User: The target is a Protein NO VEIN C-terminal domain-containing protein from an unclassified Cellulomonas, possibly just one domain: MTTEIVGTQAIENAAVAFVIDRETQAGREPIDTRYVDSTPADVISSDRLIEVKGYSDTSRGNDLWLETPQAQAAVSRGNFHLYLVENVHQGDPALFRLLDLHGEQLRRLMTRAVERSYVTVPWPEAEYDALSAIDTADIPEHPVPEPR
The starting design is a 74-residue minibinder: QMSDIELIKKAAKELAEKASDIDSLDEFKAFKNAFVKETAEEFGLDEDSPEFLEFIKLAAQMFNRFKKEQEKKQ

Predicted structure:
């Protein structure tokens, strides 16, 4: 019985490993490139630039999120592929599903893309500590570590 | 008149030599990324070029091997 896969990083890792295996079986030469800043791709497989999105269950009905360099590649690079790896919580790669979104279909969808923006606010430990000391007024609750 | 491919292979050898005494994942990652960027600028390589793509793959392979070796030590 295969252990379920839970957590964003574990899902991503399993999805990338699955893609590398599938690309190898296809006779291409996949390389994990997640840690190279000069490429938008998670995997480069022969001449394919592959962004990998892992889903616990399905991508159906959910907007696809791309970082700006990935979105630029999706529009401008004929060899850019968006691989959607689904059902990853099952843990067994034989149960994963792969959708390969690329080419004209991807470029048409990109014409409907919506750029979003958001604001991040710094939350330094010192600011946390100062606020915490004021708000824990009468009954100090020592933190109980949550199991991880 | 060295071809772009020969330059990339020479640069990859230099990367491997300079990274050989790095023993931290974070340091290796930062060094190789800076080296790739500097190499692309030095040789005027287009981000879309097959030569640059090959260099990225070589740098990624070096890091992936280093990462795998570090994981065995845990």
């Amino acid at each position: 019985m295969t252990t379920e896969i839970v957590g964003t990083q574990a899902i991503e890792n399993a999805a990338v490993a699955f893609v590398i295996d599938r690309e190898t079986q296809a006779g291409r030469e996949p390389i994990d490139t997640r840690y190279v800043d000069s490429t938008p791709a998670d995997v480069i497989s022969s001449d394919r630039l592959i962004e990998v999105k892992g889903y616990s269950d399905t991508s159906r009905g959910n907007d696809l999120w791309l970082e700006t360099p990935q979105a630029q590649a999706a529009v401008s690079r004929g060899n850019f592929h968006l691989y959607l790896v689904e059902n990853v919580h099952q843990g067994d790669p034989a149960l994963f599903r792969l959708l390969d979104l690329h080419g004209e279909q991807l470029r048409r969808l990109m014409t409907r893309a919506v750029e979003r923006s958001y604001v991040t606010v710094p939350w330094p430990e010192a600011e946390y500590d100062a606020l915490s000391a004021i708000d824990t007024a009468d009954i100090p609750e020592h933190p109980v570590p949550e199991p991880r | 008149q060295m071809s772009d491919i020969e330059l990339i292979k020479k640069a990859a050898k230099e990367l491997a030599e300079k990274a050989s005494d790095i023993d931290s994942l974070d340091e290796f990652k930062a060094f190789k990324n800076a080296f790739v960027k500097e190499t692309a600028e030095e040789f005027g390589l287009d981000e879309d070029s097959p030569e640059f793509l090959e260099f990225i793959k070589l740098a990624a392979q070096m890091f992936n091997r280093f990462k795998k070796e570090q994981e065995k030590k845990q």
How does it sit?

Advisor: Its second and third helices lie against target strands and loops, around the target's Ile31, Tyr35, Asp37 and Ile44, while a binder loop reaches the target's Arg77. Every structure and binding change here comes from a computer model, not from measurement.

User: What happens with valine in place of the binder's Leu25 and alanine in place of Lys73? Neither steadily touches the target.

Advisor: The calculation favors this variant, making it the best design so far. The new residues make no steady contact either, so the contacts don't explain the gain.

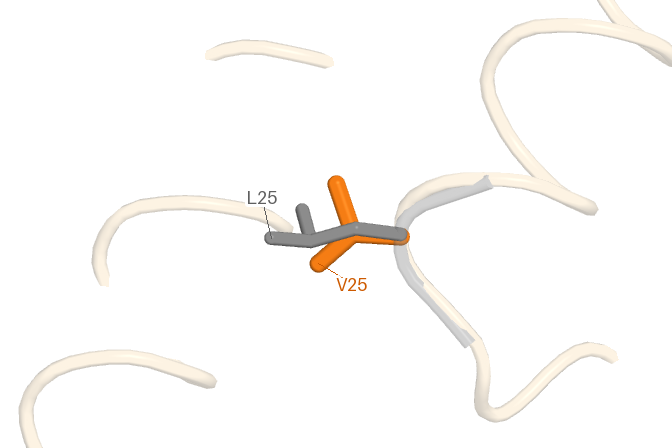
Valine in place of Leu25, old side chain gray and new orange, with no target residue (otherwise blue) near enough to draw. Here and below, any dashes link polar atoms that lie close in one sampled model; the text follows the consensus of the predictions, so the two can differ.

User: And lysine in place of Gln61, which rests on the target's Ile31?

Advisor: Predicted binding is about the same, so it is not kept. Lysine also rests on Ile31, probably because both side chains offer a carbon stem. The binder's Ala60 loses its contact with the target's Thr33.

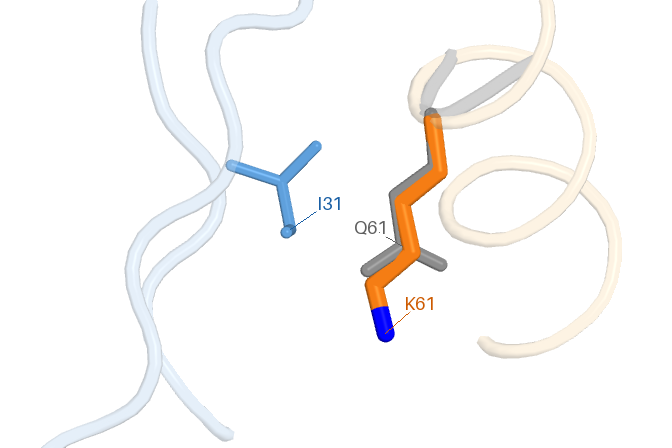
Lysine in place of Gln61, beside the target's Ile31.

User: Consider arginine in place of both Lys32 and Leu53, with glycine in place of Asp48. Lys32 hydrogen-bonds to the target's Tyr35 backbone, Leu53 grazes its Ile44 and Leu49, and Asp48 salt-bridges its Arg77.

Advisor: This is strongly disfavored by the calculation against the best design so far, and is dropped. No reliable pose emerges. Putting charge beside hydrophobic residues may hurt, but no mutation can be singled out.

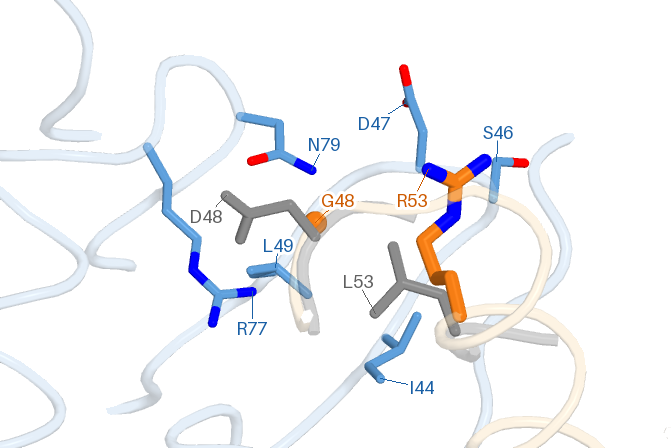
Arginine in place of Leu53 and glycine in place of Asp48, overlaid on the earlier pose near the target's Ile44, Leu49 and Arg77.

User: What about aspartate in place of Glu47, a loop residue brushing the target's Arg77?

Advisor: The calculation is indifferent, and the glutamate stays. Aspartate still brushes Arg77, while the binder's Asp48 loses its salt bridge, suggesting that bridge contributes little.

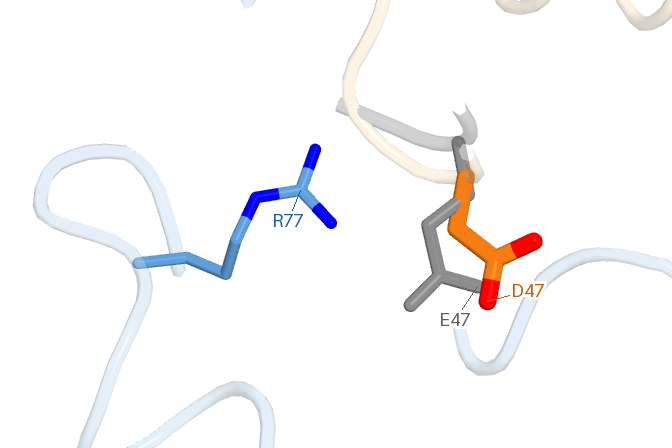
Aspartate in place of Glu47, near the target's Arg77.

User: Isoleucine in place of the binder's Val36, which just reaches the target's Ser38?

Advisor: That is predicted to boost binding and is carried forward. Isoleucine lightly touches the target's Val36 as well as Ser38, so its extra carbon may fill a small gap. The binder's Ala60 loses its packing on the target's Thr33.

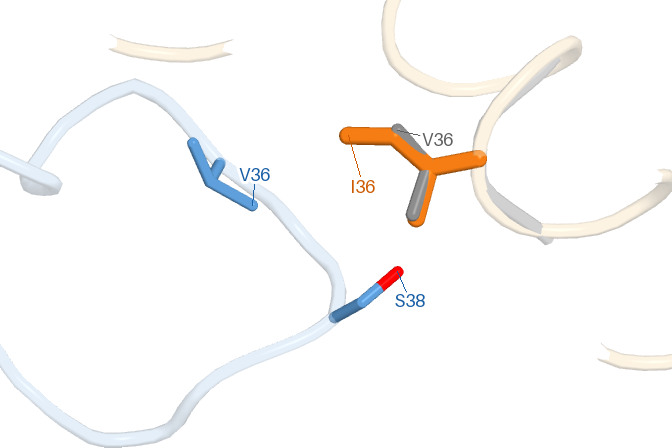
Isoleucine in place of the binder's Val36, beside the target's Val36 and Ser38.

User: Tyrosine in place of Phe28, which has no steady target contact?

Advisor: Predicted binding hardly moves, and phenylalanine is retained. The added hydroxyl finds no lasting partner on the target.

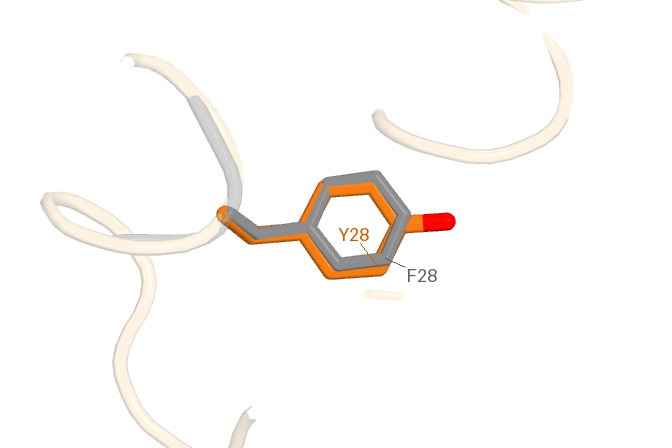
Tyrosine in place of Phe28, with no target residue near enough to draw.

User: Suppose arginine goes in place of Lys32, Asn33 and Asn64. All three hydrogen-bond to the target's backbone, at Tyr35, Asp37 or Asp32, and Asn33 also bonds to the Asp37 side chain.

Advisor: The variant is predicted to bind far more weakly and is discarded. Its placement is uncertain. Backbone hydrogen bonds need precise reach, which long arginines plausibly overshoot.

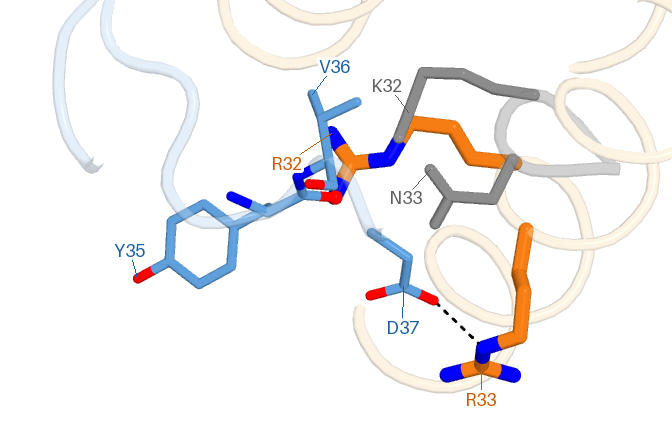
Arginine in place of Asn33 and Lys32, near the target's Tyr35, Val36 and Asp37.

User: Take aspartate in place of that Asn33, glutamine in place of Glu47, near the target's Arg77, and leucine in place of Phe52, which lies against its Ser38.

Advisor: The calculation shows no real preference, so none is adopted. Asp33 keeps the bond to the target's Asp37 backbone but brings like charges together, and Leu52 loses steady contact. Gln47 gains a backbone hydrogen bond with the target's Arg77, and the binder's Lys29 forms a salt bridge with Asp37. Gains and losses may cancel.

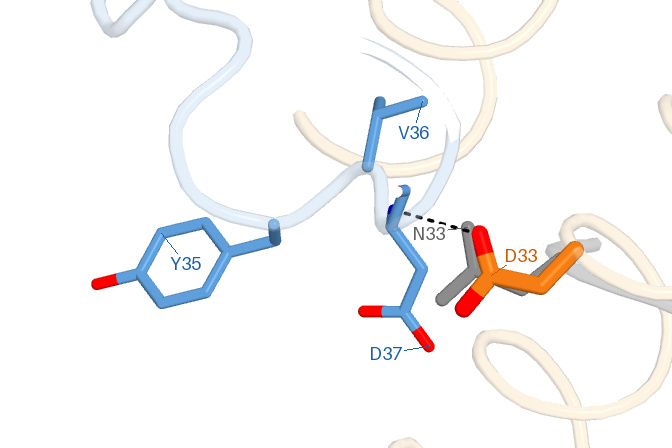
Aspartate in place of Asn33, beside the target's Tyr35, Val36 and Asp37.

User: How about phenylalanine in place of Leu53, at the edge of the target's Ile44 and Leu49, and valine in place of Ile56, which meets its Val36?

Advisor: The pair is predicted to diminish binding sharply and is left behind. The model cannot settle on a pose. Both residues remain hydrophobic, so shape may matter: a ring could crowd while valine falls short.

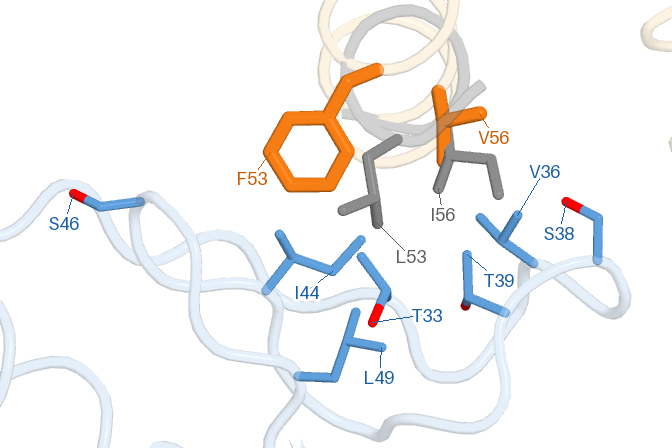
Valine in place of Ile56 and phenylalanine in place of Leu53, near the target's Val36, Ile44 and Leu49.

User: Glutamate in place of Lys29, serine in place of Asp48 and lysine in place of Leu53? The originals touch the target's Tyr35, Arg77 and, lightly, Ile44 and Leu49.

Advisor: The calculation heavily disfavors them, so none is kept. Without a dependable pose, reasons are tentative: Glu29 might repel the target's Asp37, and Lys53 brings charge to a hydrophobic patch.

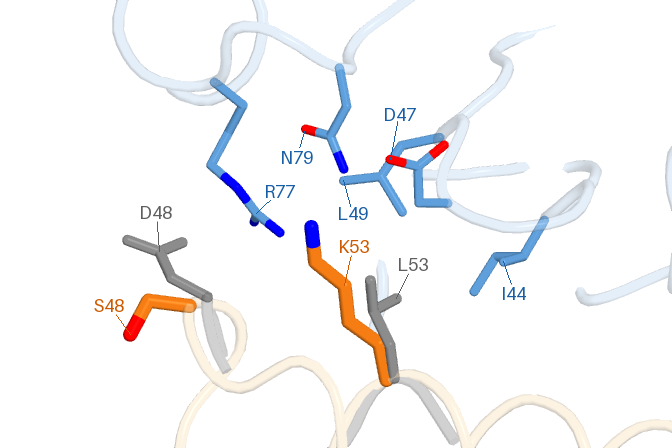
Lysine in place of Leu53 and serine in place of Asp48, overlaid on the earlier pose near the target's Ile44, Leu49 and Arg77.

User: Now tryptophan in place of Lys32, alanine in place of Glu47 and valine in place of Lys57. The first two meet the target's Tyr35 backbone and Arg77; Lys57 spans its Ile31 and Ile44 and hydrogen-bonds to its Ser46 backbone.

Advisor: Much weaker binding is predicted, and the best design so far stands. No pose is trustworthy, but valine lacks both the reach and the amine of Lys57, and tryptophan may be too bulky.

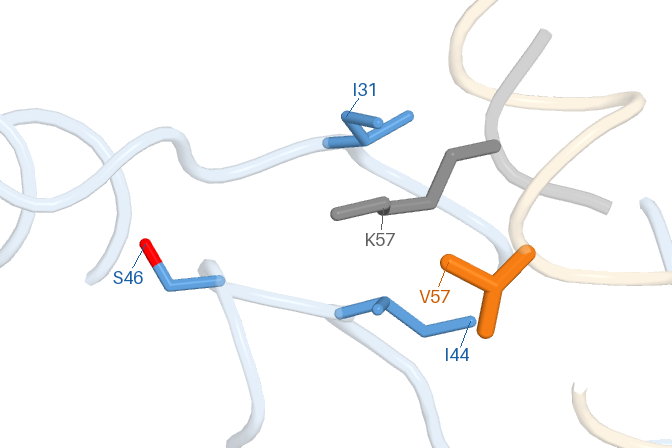
Valine in place of Lys57, near the target's Ile31, Ile44 and Ser46.

User: What of arginine in place of Lys29, leucine in place of Phe55 and lysine in place of Gln61? Lys29 leans on the target's Tyr35, Gln61 on its Ile31, and Phe55 has no steady contact.

Advisor: This variant is predicted to bind more tightly and becomes the best design so far. The contact partners are unchanged. Arginine's flat end may suit the tyrosine ring, and Lys61 alone was neutral earlier, but the credit can't be assigned.

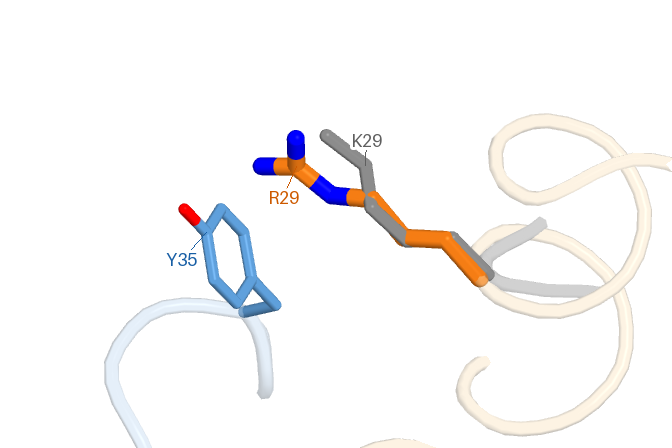
Arginine in place of Lys29, against the target's Tyr35.

User: Then tyrosine in place of that Arg29, leucine in place of Ala60 and aspartate in place of Asn64? Ala60 skims the target's Ile31, Asp32, Thr33 and Val36; Asn64 bonds to its Asp32 backbone.

Advisor: These are predicted to diminish binding greatly and are set aside. The pose is unresolved. Leucine may not fit alanine's space, and aspartate lacks asparagine's hydrogen-bond donor while adding charge near the target's Asp32.

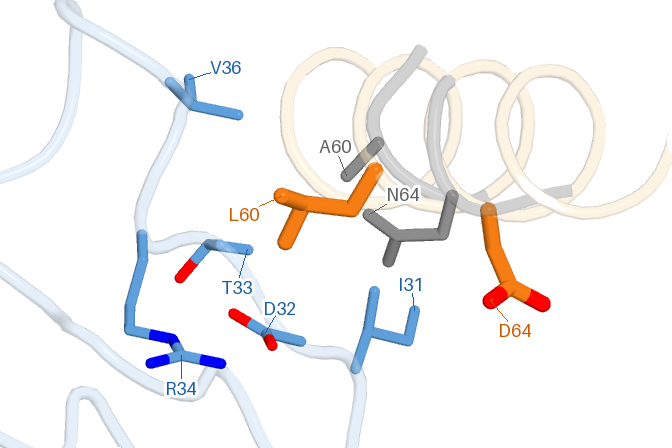
Leucine in place of Ala60 and aspartate in place of Asn64, overlaid on the earlier pose near the target's Ile31, Asp32 and Thr33.

User: And tyrosine in place of Asn33, valine in place of Leu53 and phenylalanine in place of Lys57? Asn33 bonds to the target's Tyr35 and Asp37, Leu53 now packs against its Ile44 and Asp47, and Lys57 bonds to its Ser46.

Advisor: The calculation disfavors this variant by a wide margin, and it is not retained. No convincing arrangement appears. The rings probably can't reproduce the hydrogen bonds, and valine shortens the hydrophobic reach.

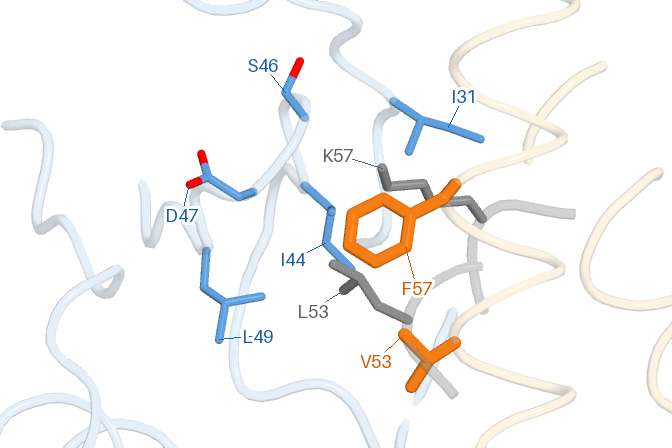
Phenylalanine in place of Lys57 and valine in place of Leu53, near the target's Ile31, Ile44 and Ser46.

User: What about pairing valine in place of Ile56 with leucine in place of Ala60? Ile56 nestles against the target's Val36, Ser38 and Thr39, and Ala60 lies close to its Thr33.

Advisor: The pair is predicted to bind far more weakly and is dropped, with the pose again in doubt. Shifting bulk one turn along the helix may leave both a hollow and a bump, though neither mutation appears alone.

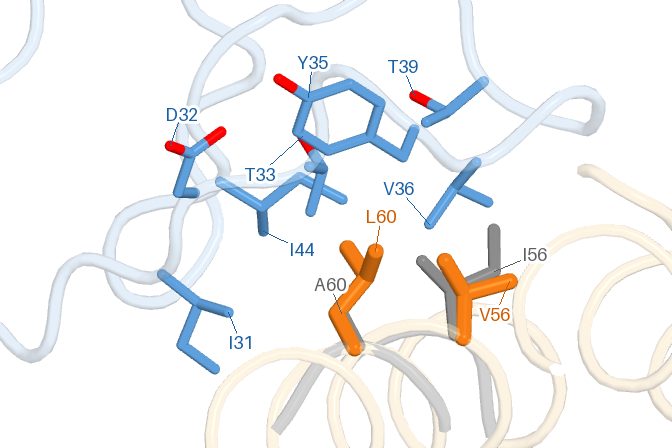
Valine in place of Ile56 and leucine in place of Ala60, overlaid on the earlier pose near the target's Thr33, Val36 and Thr39.

User: Lysine in place of Ala16, tyrosine in place of Phe31 and aspartate in place of Glu47? Only Glu47 touches the target, faintly, at Arg77.

Advisor: The calculation favors this variant, and all three are kept. Asp47 still grazes Arg77, and the other two make no steady contact. The binder's Asp48 loses its salt bridge and Phe52 its contact with the target's Ser38. Asp47 alone was neutral earlier, and the contacts don't account for the improvement.

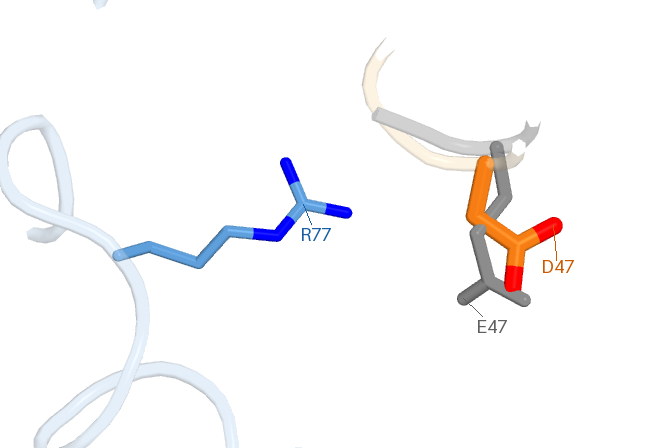
Aspartate in place of Glu47, beside the target's Arg77.

User: Which design is best overall?

Advisor: That one, with a confidently modelled interface and much tighter predicted binding than the start. It carries Lys16, Val25, Arg29, Tyr31, Ile36, Asp47, Leu55, Lys61 and Ala73: QMSDIELIKKAAKELKEKASDIDSVDEFRAYKNAFIKETAEEFGLDDDSPEFLELIKLAAKMFNRFKKEQEKAQ

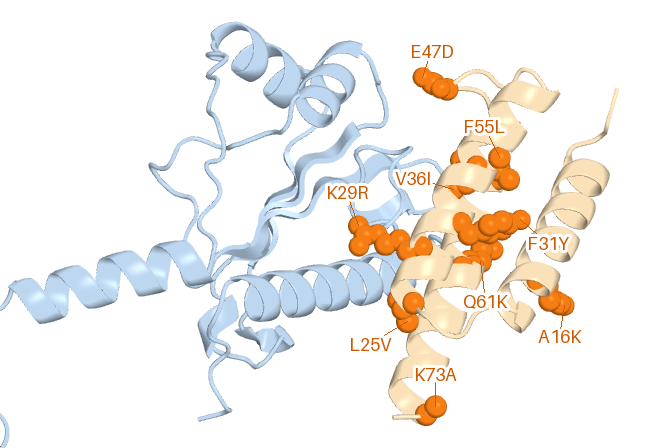
The final complex, target pale blue and binder pale orange, with side chains that differ from the start as orange spheres.

User: What does this target want from a binder?

Advisor: The predictions favor surrounding the target's Tyr35 with the binder's Arg29, Phe63 and Lys67, and hydrogen-bonding to the target's backbone through Lys32, Asn33, Lys57 and Asn64. They favor medium-sized hydrophobic side chains at binder positions 36, 53 and 56, a small one at 60, and long carbon stems at 57 and 61 over the target's Ile31. The salt bridge to the target's Arg77 looks dispensable.

They disfavor variants that put charge or a ring at binder position 53, shorten 53 or 56, enlarge 60, or replace the hydrogen-bonding residues with bulky ones. Those mutations always came in groups, so each warning is an inference. The favored variants preserve this core and change its edges or positions away from the target.